# Nanobody variants against the RuvC endonuclease

Target, the bacterial crossover junction endodeoxyribonuclease RuvC: MPNSRLILGIDPGTALVGWGVVCQQGNKLSLRAVGCIKNTPQMPQSERLLRIYEQTTKILAEYKPDVAAVEKLFFTKNITTGMSVSQARGVILLTLIQSGIKLAEYGPEQVKLSVCGYGRADKKQVQTMVKRLLGLKEIVKPDDAADALATAICHAQSSILDRVKIKKKN

Starting binder, a 118-residue nanobody: QVQLVESGGGMVQPGGSLRLSCAASGFTFSLYPMSWVRRAPGKGPEWVSTIWIIGGYTNYADSVKGRFTISRDNAKNTLYLQMNSLKPEDTALYYCAAVDVRRVGYHWGQGTQVTVSS

Co-folded model of the target and the binder:
Amino acid sequence: MPNSRLILGIDPGTALVGWGVVCQQGNKLSLRAVGCIKNTPQMPQSERLLRIYEQTTKILAEYKPDVAAVEKLFFTKNITTGMSVSQARGVILLTLIQSGIKLAEYGPEQVKLSVCGYGRADKKQVQTMVKRLLGLKEIVKPDDAADALATAICHAQSSILDRVKIKKKN
Amino acid sequence: QVQLVESGGGMVQPGGSLRLSCAASGFTFSLYPMSWVRRAPGKGPEWVSTIWIIGGYTNYADSVKGRFTISRDNAKNTLYLQMNSLKPEDTALYYCAAVDVRRVGYHWGQGTQVTVSS
Repeated sequence: MPNSRLILGIDPGTALVGWGVVCQQGNKLSLRAVGCIKNTPQMPQSERLLRIYEQTTKILAEYKPDVAAVEKLFFTKNITTGMSVSQARGVILLTLIQSGIKLAEYGPEQVKLSVCGYGRADKKQVQTMVKRLLGLKEIVKPDDAADALATAICHAQSSILDRVKIKKKN
Repeated sequence: QVQLVESGGGMVQPGGSLRLSCAASGFTFSLYPMSWVRRAPGKGPEWVSTIWIIGGYTNYADSVKGRFTISRDNAKNTLYLQMNSLKPEDTALYYCAAVDVRRVGYHWGQGTQVTVSS
């Protein structure tokens, strides 16, 4: 069997947690699975967090990824939304650690740079490149799932560069 | 030490073509996404195109789509930009860049001048 690794990308959103599993074989990426954890607007936050925990656990058990890639949290606009996303993110991170899954974190500009080659790419450019890099026929929906896949692709690119030996002068 | 040396610039009439080259050394070229970035007189840097190592895919700024083609030859450690249907607004200093997603940045060359005028 060819050497491959499975990268889980997760994008904690306000009503949706996007996720995607990318298979990396050398320089080739393919989509293994993609989806969302959906919460209803009336669901209390504690029940949303429990559902996120339970669903993330199921995803980890089914796909057994080698690593999970999660976007770093930056509060730049809506503090109420940021706090809700932070709680969901905390549950996801804890679930990953308890399951023994390696964690990699990436900034938003880092994800855009890795996917599009440009750190200030807009959302449409990111979605287009996710489709192309994974060899898909259609743009991934919803946006949260596409963002999760973008984070997984970012890890794939970064991990390739980790094999580069950089010799420093003494 | 990362070294990137651009060449192939020059003066060309509108509608003409040029092919830029970028010779890379001091790093494992085949493991880096590569970009072209340009700087027009009196303006800041403008991203032009990127070529990935994963899948060999490419991406372009809207202003150059359909006219410019980025490519690479990993055996020769060389990046290319084929520029067709050149316009006066393409006049700029063109830089080759190795994309370093770990640092959120680029490793730059010194640039090659492209001037499009009648």

The site on RuvC was mostly helical, taking in Q110 to C116, M129 to L134 and I153 to K165. Strand residue L29 and loop residues N27, G117, Y118 and G135 completed it. Numbering is sequential along each chain and follows no antibody scheme. All structures and binding effects here were computed, not measured.

## Candidate 1: W52F

W52F vs. the baseline, initially the starting design: a large predicted advantage to the variant. In CDR2, the tryptophan had rested against target V115, C116, M129 and L133. Phenylalanine kept all but L133, which binder I54 picked up, while contact with target N27 passed from binder I54 to I53. The smaller ring may have suited this hydrophobic patch better and let the loop settle. W52F was carried forward.

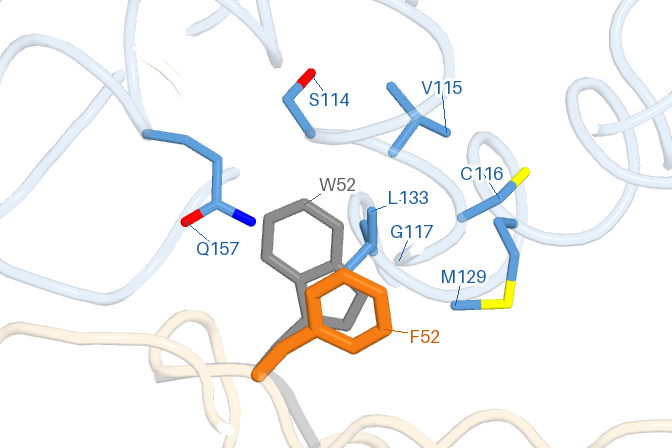
W52F, with the old side chain in gray, the new one in orange and target residues, including V115, C116, M129 and L133, in blue. Each close-up shows one of several predicted models, with close polar atoms joined by dashes; the text counts only contacts that most of the models share.

## Candidate 2: I53P

Assessed I53P; the binder was predicted to underperform the baseline by a wide margin. This CDR2 isoleucine had touched target N27 and I160, whereas proline only grazed N27. Binder I54 also lost target L133, and binder G55 lost its backbone hydrogen bond with target N27. Proline restricts the backbone, which probably explains why the disruption spread to its neighbors. The edit was dropped.

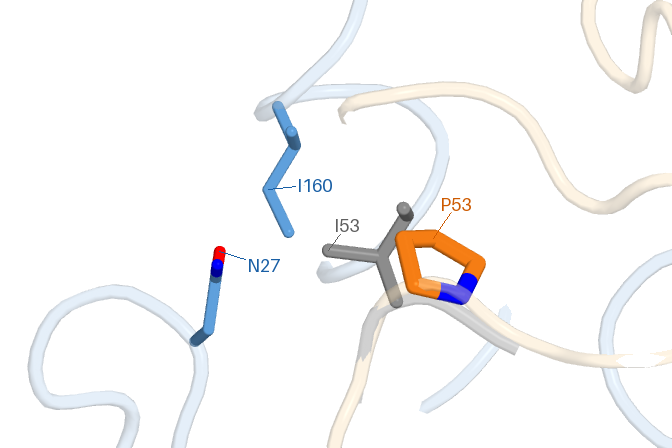
I53P beside target N27 and I160.

## Candidate 3: Y106W

It seemed that Y106W, placed in the baseline, was unfavorable to predicted binding. Both rings at this CDR3 position lay against target L113, but only tyrosine hydrogen-bonded to the backbone of target G117. Losing the hydroxyl may have mattered here, even though binder T50 gained a bond to that same residue. Y106 stayed.

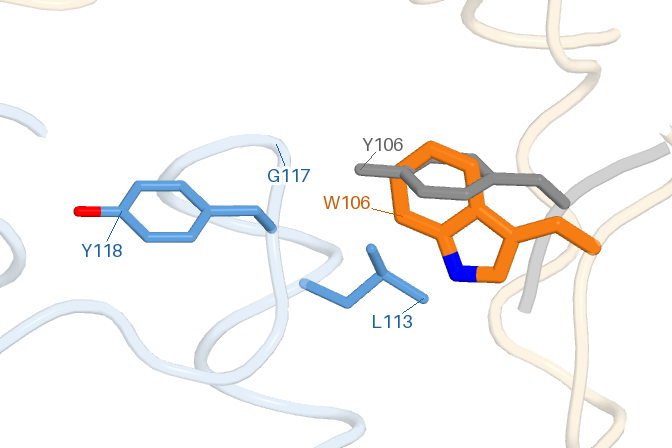
Y106W with target L113, G117 and Y118.

## Candidate 4: G55A

In the G55A variant, modelled recognition of the target was poorer than in the baseline. The CDR2 glycine had formed a backbone-to-backbone hydrogen bond with target N27. Alanine merely brushed that residue, and binder I53 lost contact with it. Glycine permits tight approaches and unusual backbone angles, so even a methyl group may have disturbed this arrangement. The edit was not kept.

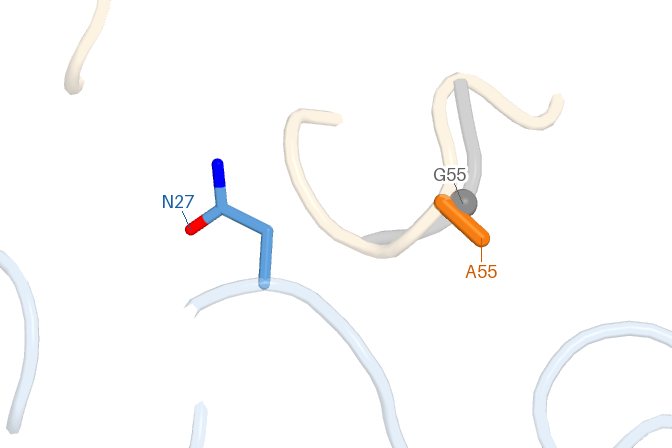
G55A next to target N27.

## Candidate 5: N59D

Entry N59D, predicted effect: strongly unfavorable for binding. The CDR2 asparagine had hydrogen-bonded to the backbone of target C116 and leaned on target M129. Aspartate retained M129 and formed a salt bridge with target R132, but lost the C116 bond. An amide can donate a hydrogen bond to a backbone carbonyl and a carboxylate cannot, and the new charge pair apparently did not compensate. N59 stayed.

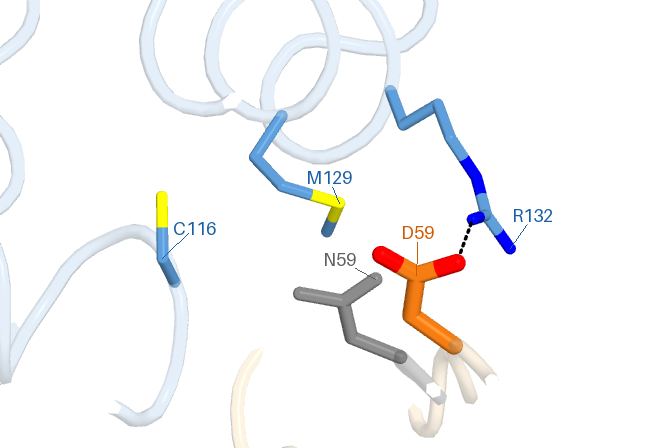
N59D among target C116, M129 and R132.

## Candidate 6: V104A

V104A vs. the baseline, in computed binding: advantage to the variant. The CDR3 valine had contacted target E109 and Q110. Alanine kept only Q110, but the backbone of binder R102 gained a hydrogen bond to that glutamine. Trimming the side chain plausibly let the loop's main chain approach the helix. V104A joined W52F in the baseline.

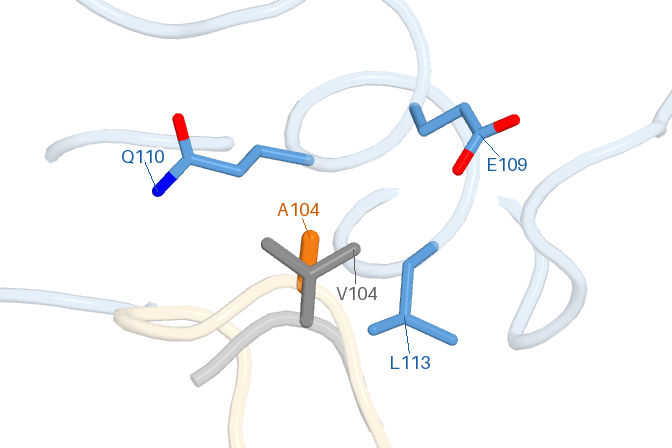
V104A with target E109, Q110 and L113.

## Candidate 7: G55R

Assessed G55R; the binder fell far short of the baseline in predicted binding. Arginine exchanged the glycine's bond with target N27 for a hydrogen bond to the backbone of target L29. Binder F52 gained target L133, but binder I53 lost target N27 and binder I54 lost target I160. In this setting, the long side chain seemed to fit only at its CDR2 neighbors' expense. The baseline was unchanged.

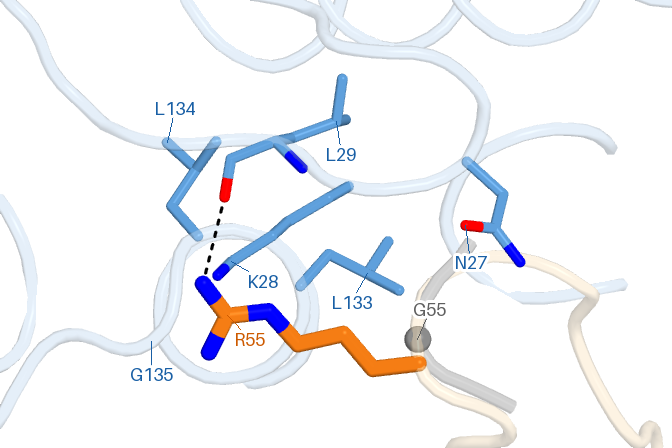
G55R near target N27, L29, L133, L134 and G135.

## Candidate 8: N59F+A104Y

Placed in the baseline, N59F+A104Y appeared strongly unfavorable to modelled binding. In CDR2, phenylalanine lay against target C116, Q125 and M129 but could not reproduce the asparagine's hydrogen bond. In CDR3, tyrosine bonded to target K72 and Q110, while the backbone bond from binder R102 to Q110 disappeared.

Elsewhere, binder S35 and Y106 gained interactions with target G117, and binder V101 with target L113. The lost bonds may have outweighed these additions, in line with candidates 5 and 6, but the cost could not be assigned to either edit. Both were dropped.

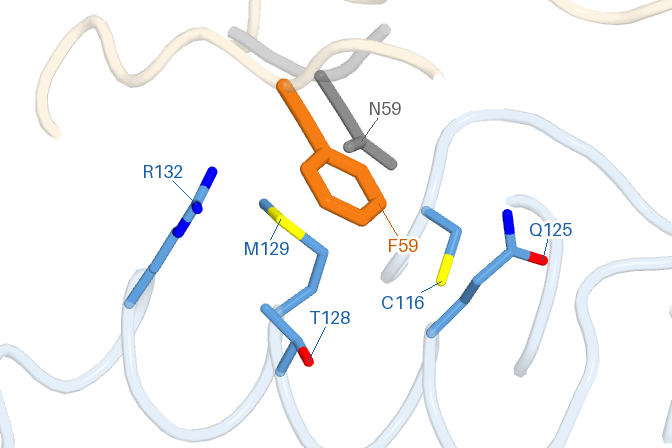
N59F with target C116, Q125, T128, M129 and R132.

## Candidate 9: T50V

In the T50V variant, predicted recognition of RuvC was poorer than in the baseline. Valine resembles threonine in shape and stayed against target G117, but it lacked the hydroxyl that had bonded to that residue's backbone. Further along CDR2, F52 gained target S114 and I54 lost target L133. A small polar group probably suited the target's exposed backbone better than a methyl did. T50 stayed.

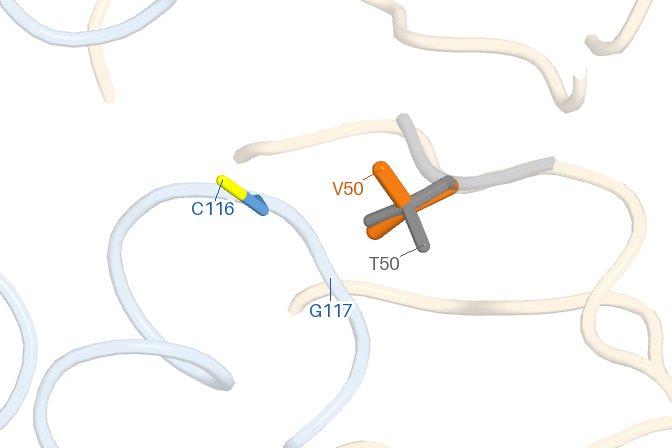
T50V beside target C116 and G117.

## Candidate 10: Y32L+T50R

Entry Y32L+T50R, computed effect: strongly unfavorable for binding. In the baseline, Y32 in CDR1 had touched target L161, and T50 in CDR2 had bonded to target G117. The variant could not be placed reliably on the target, so there were no new contacts to interpret. Arginine may have been too bulky at position 50, but neither edit was tested alone. Neither was kept.

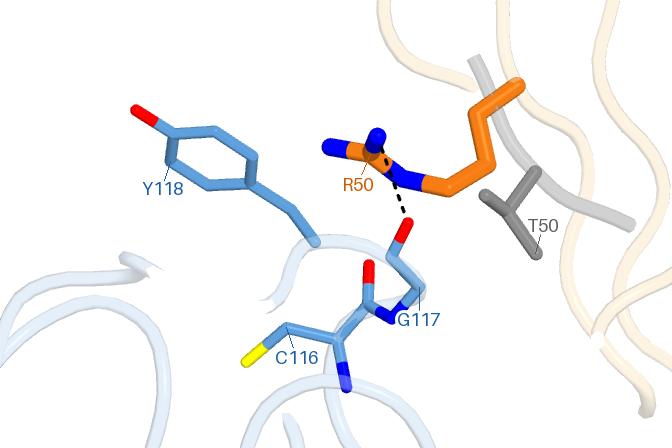
T50R with target C116, G117 and Y118.

## Candidate 11: I54N

I54N vs. the baseline, in predicted binding: advantage to the baseline. The CDR2 isoleucine had reached across target N27, L29, L133, Q157 and I160, of which asparagine kept only L29. Binder G55 also lost its bond with N27, although binder F52 gained L133. A polar amide was likely a poor match for this largely nonpolar surface. I54 stayed.

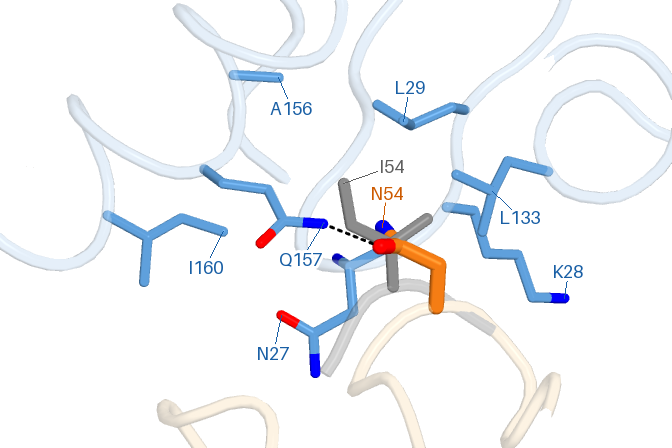
I54N among target N27, L29, L133, Q157 and I160.

## Candidate 12: G55R+Y57V

Assessed G55R+Y57V; the binder was predicted to outperform the baseline. Position 55 gave up its bond with target N27, but arginine hydrogen-bonded to the backbones of target L29, L133 and L134 and lay along L133 to G135. Valine, also in CDR2, kept the tyrosine's contacts with target R132 and L133 and added M129. Binder F52 gained target L133, binder I54 lost target I160, and binder R102 lost a salt bridge with target D162.

G55R alone had fared far worse on this same baseline, so removing the nearby ring may have given arginine room to reach the end of the target helix. What Y57V would do without arginine was untested. Both edits were carried forward.

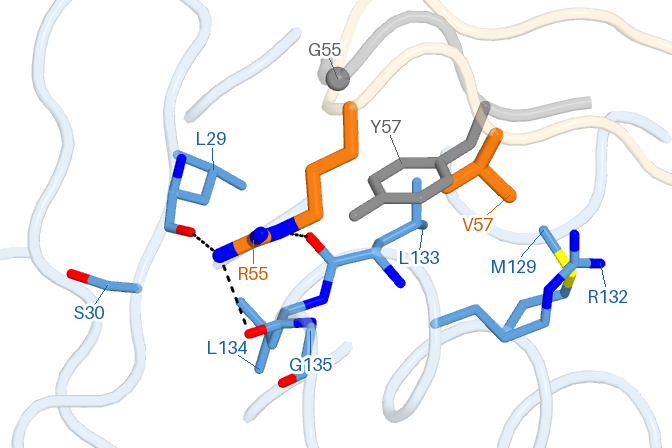
G55R+Y57V with target L29, M129, R132, L133, L134 and G135.

## Candidate 13: R102G

It seemed that R102G, introduced into the baseline, was unfavorable to computed binding. The CDR3 arginine had rested on target S158 and L161 while its backbone bonded to target Q110. Glycine made only glancing contact with Q110. Binder W47, in the framework, also lost its hold on target G117, and binder V57 lost target M129. The side chain may have both covered the helix and steadied the loop. R102 stayed.

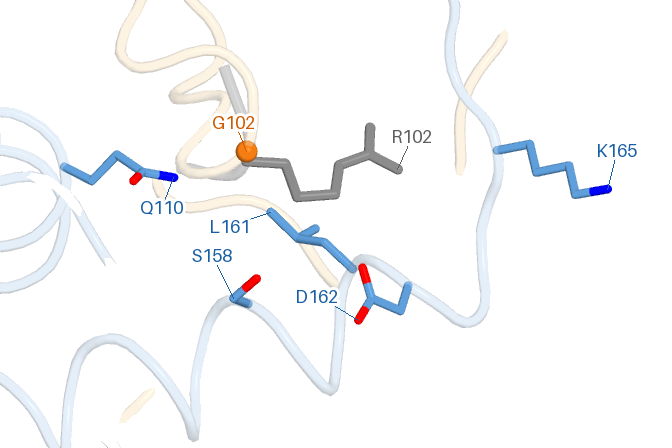
R102G near target Q110, S158, L161 and D162.

## Candidate 14: R55G+Y106N

In the R55G+Y106N variant, recognition was predicted to be poorer than in the baseline. Glycine restored the CDR2 bond with target N27 but surrendered the arginine's contacts with target L29 and L133 to G135. In CDR3, asparagine scarcely reached target L113 and made no bond to G117. Binder W47 and V57 lost target G117 and M129, respectively, while binder V101 gained target Q157. Either shortened side chain could have been responsible, and both edits were dropped.

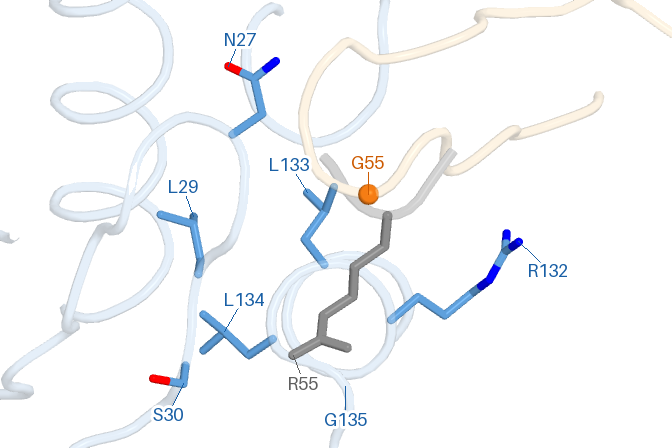
R55G with target N27, L29, L133, L134 and G135.

## Candidate 15: L31P+Y106R

Entry L31P+Y106R, predicted effect: about neutral for binding. In CDR1, proline kept target V164 and traded I160 for L161. In CDR3, arginine found no stable partner in place of target L113 and G117, and binder R102 and A104 lost their links to target Q110.

Meanwhile, binder T28 reached target V164, binder T50 bonded to target G117, and binder R102 regained its salt bridge with target D162. These gains may have balanced the losses, though the separate effects of the edits were unknown. The baseline stood.

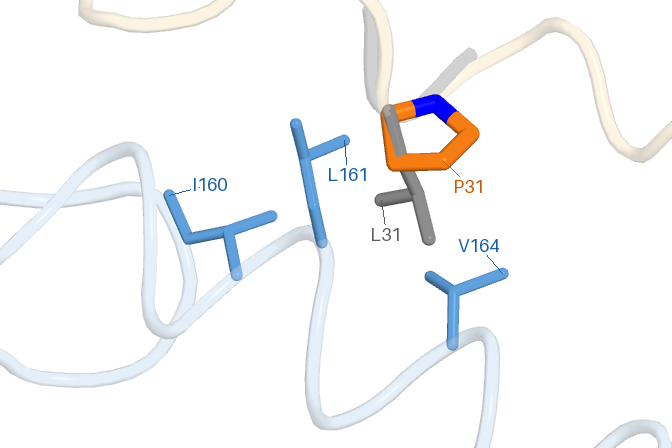
L31P beside target I160, L161 and V164.

## Final design

The best design was candidate 12, carrying W52F+G55R+Y57V+V104A. Its predicted binding was far better than that of the start, and its interface was modelled with confidence.

Final sequence: QVQLVESGGGMVQPGGSLRLSCAASGFTFSLYPMSWVRRAPGKGPEWVSTIFIIRGVTNYADSVKGRFTISRDNAKNTLYLQMNSLKPEDTALYYCAAVDVRRAGYHWGQGTQVTVSS

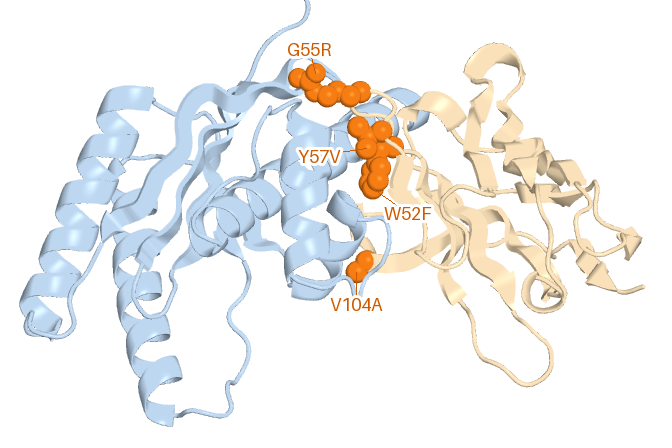
The whole final complex, with the target in pale blue, the binder in pale orange and side chains that differ from the start as orange spheres.

## What RuvC wants from a binder

The predictions favored a hydrophobic center in the binder's CDR2: phenylalanine over tryptophan at 52, against target V115, C116, M129 and L133, followed by isoleucines at 53 and 54. Around it they favored side chains able to hydrogen-bond to the target's backbone, namely threonine at 50, asparagine at 59 and arginine at 55. That arginine was favored only alongside valine at 57; with tyrosine there, glycine was the best residue tried at 55.

In CDR3, they favored arginine over glycine at 102 and a small residue at 104, next to target Q110. Tyrosine at 106 was preferred to tryptophan, though it could give way to arginine at about no net cost when paired with L31P. Binder L31 and Y32 covered target I160, L161 and V164, and binder W47 covered target G117 and Y118.

The predictions argued against proline at binder position 53, a polar amide at 54, aspartate at 59 and loss of the hydroxyl at 50. Paired edits that added bulk at 50, or at 59 and 104, also fared badly. Extra contacts alone did not ensure better predicted binding, and the worth of a side chain could depend on its neighbors.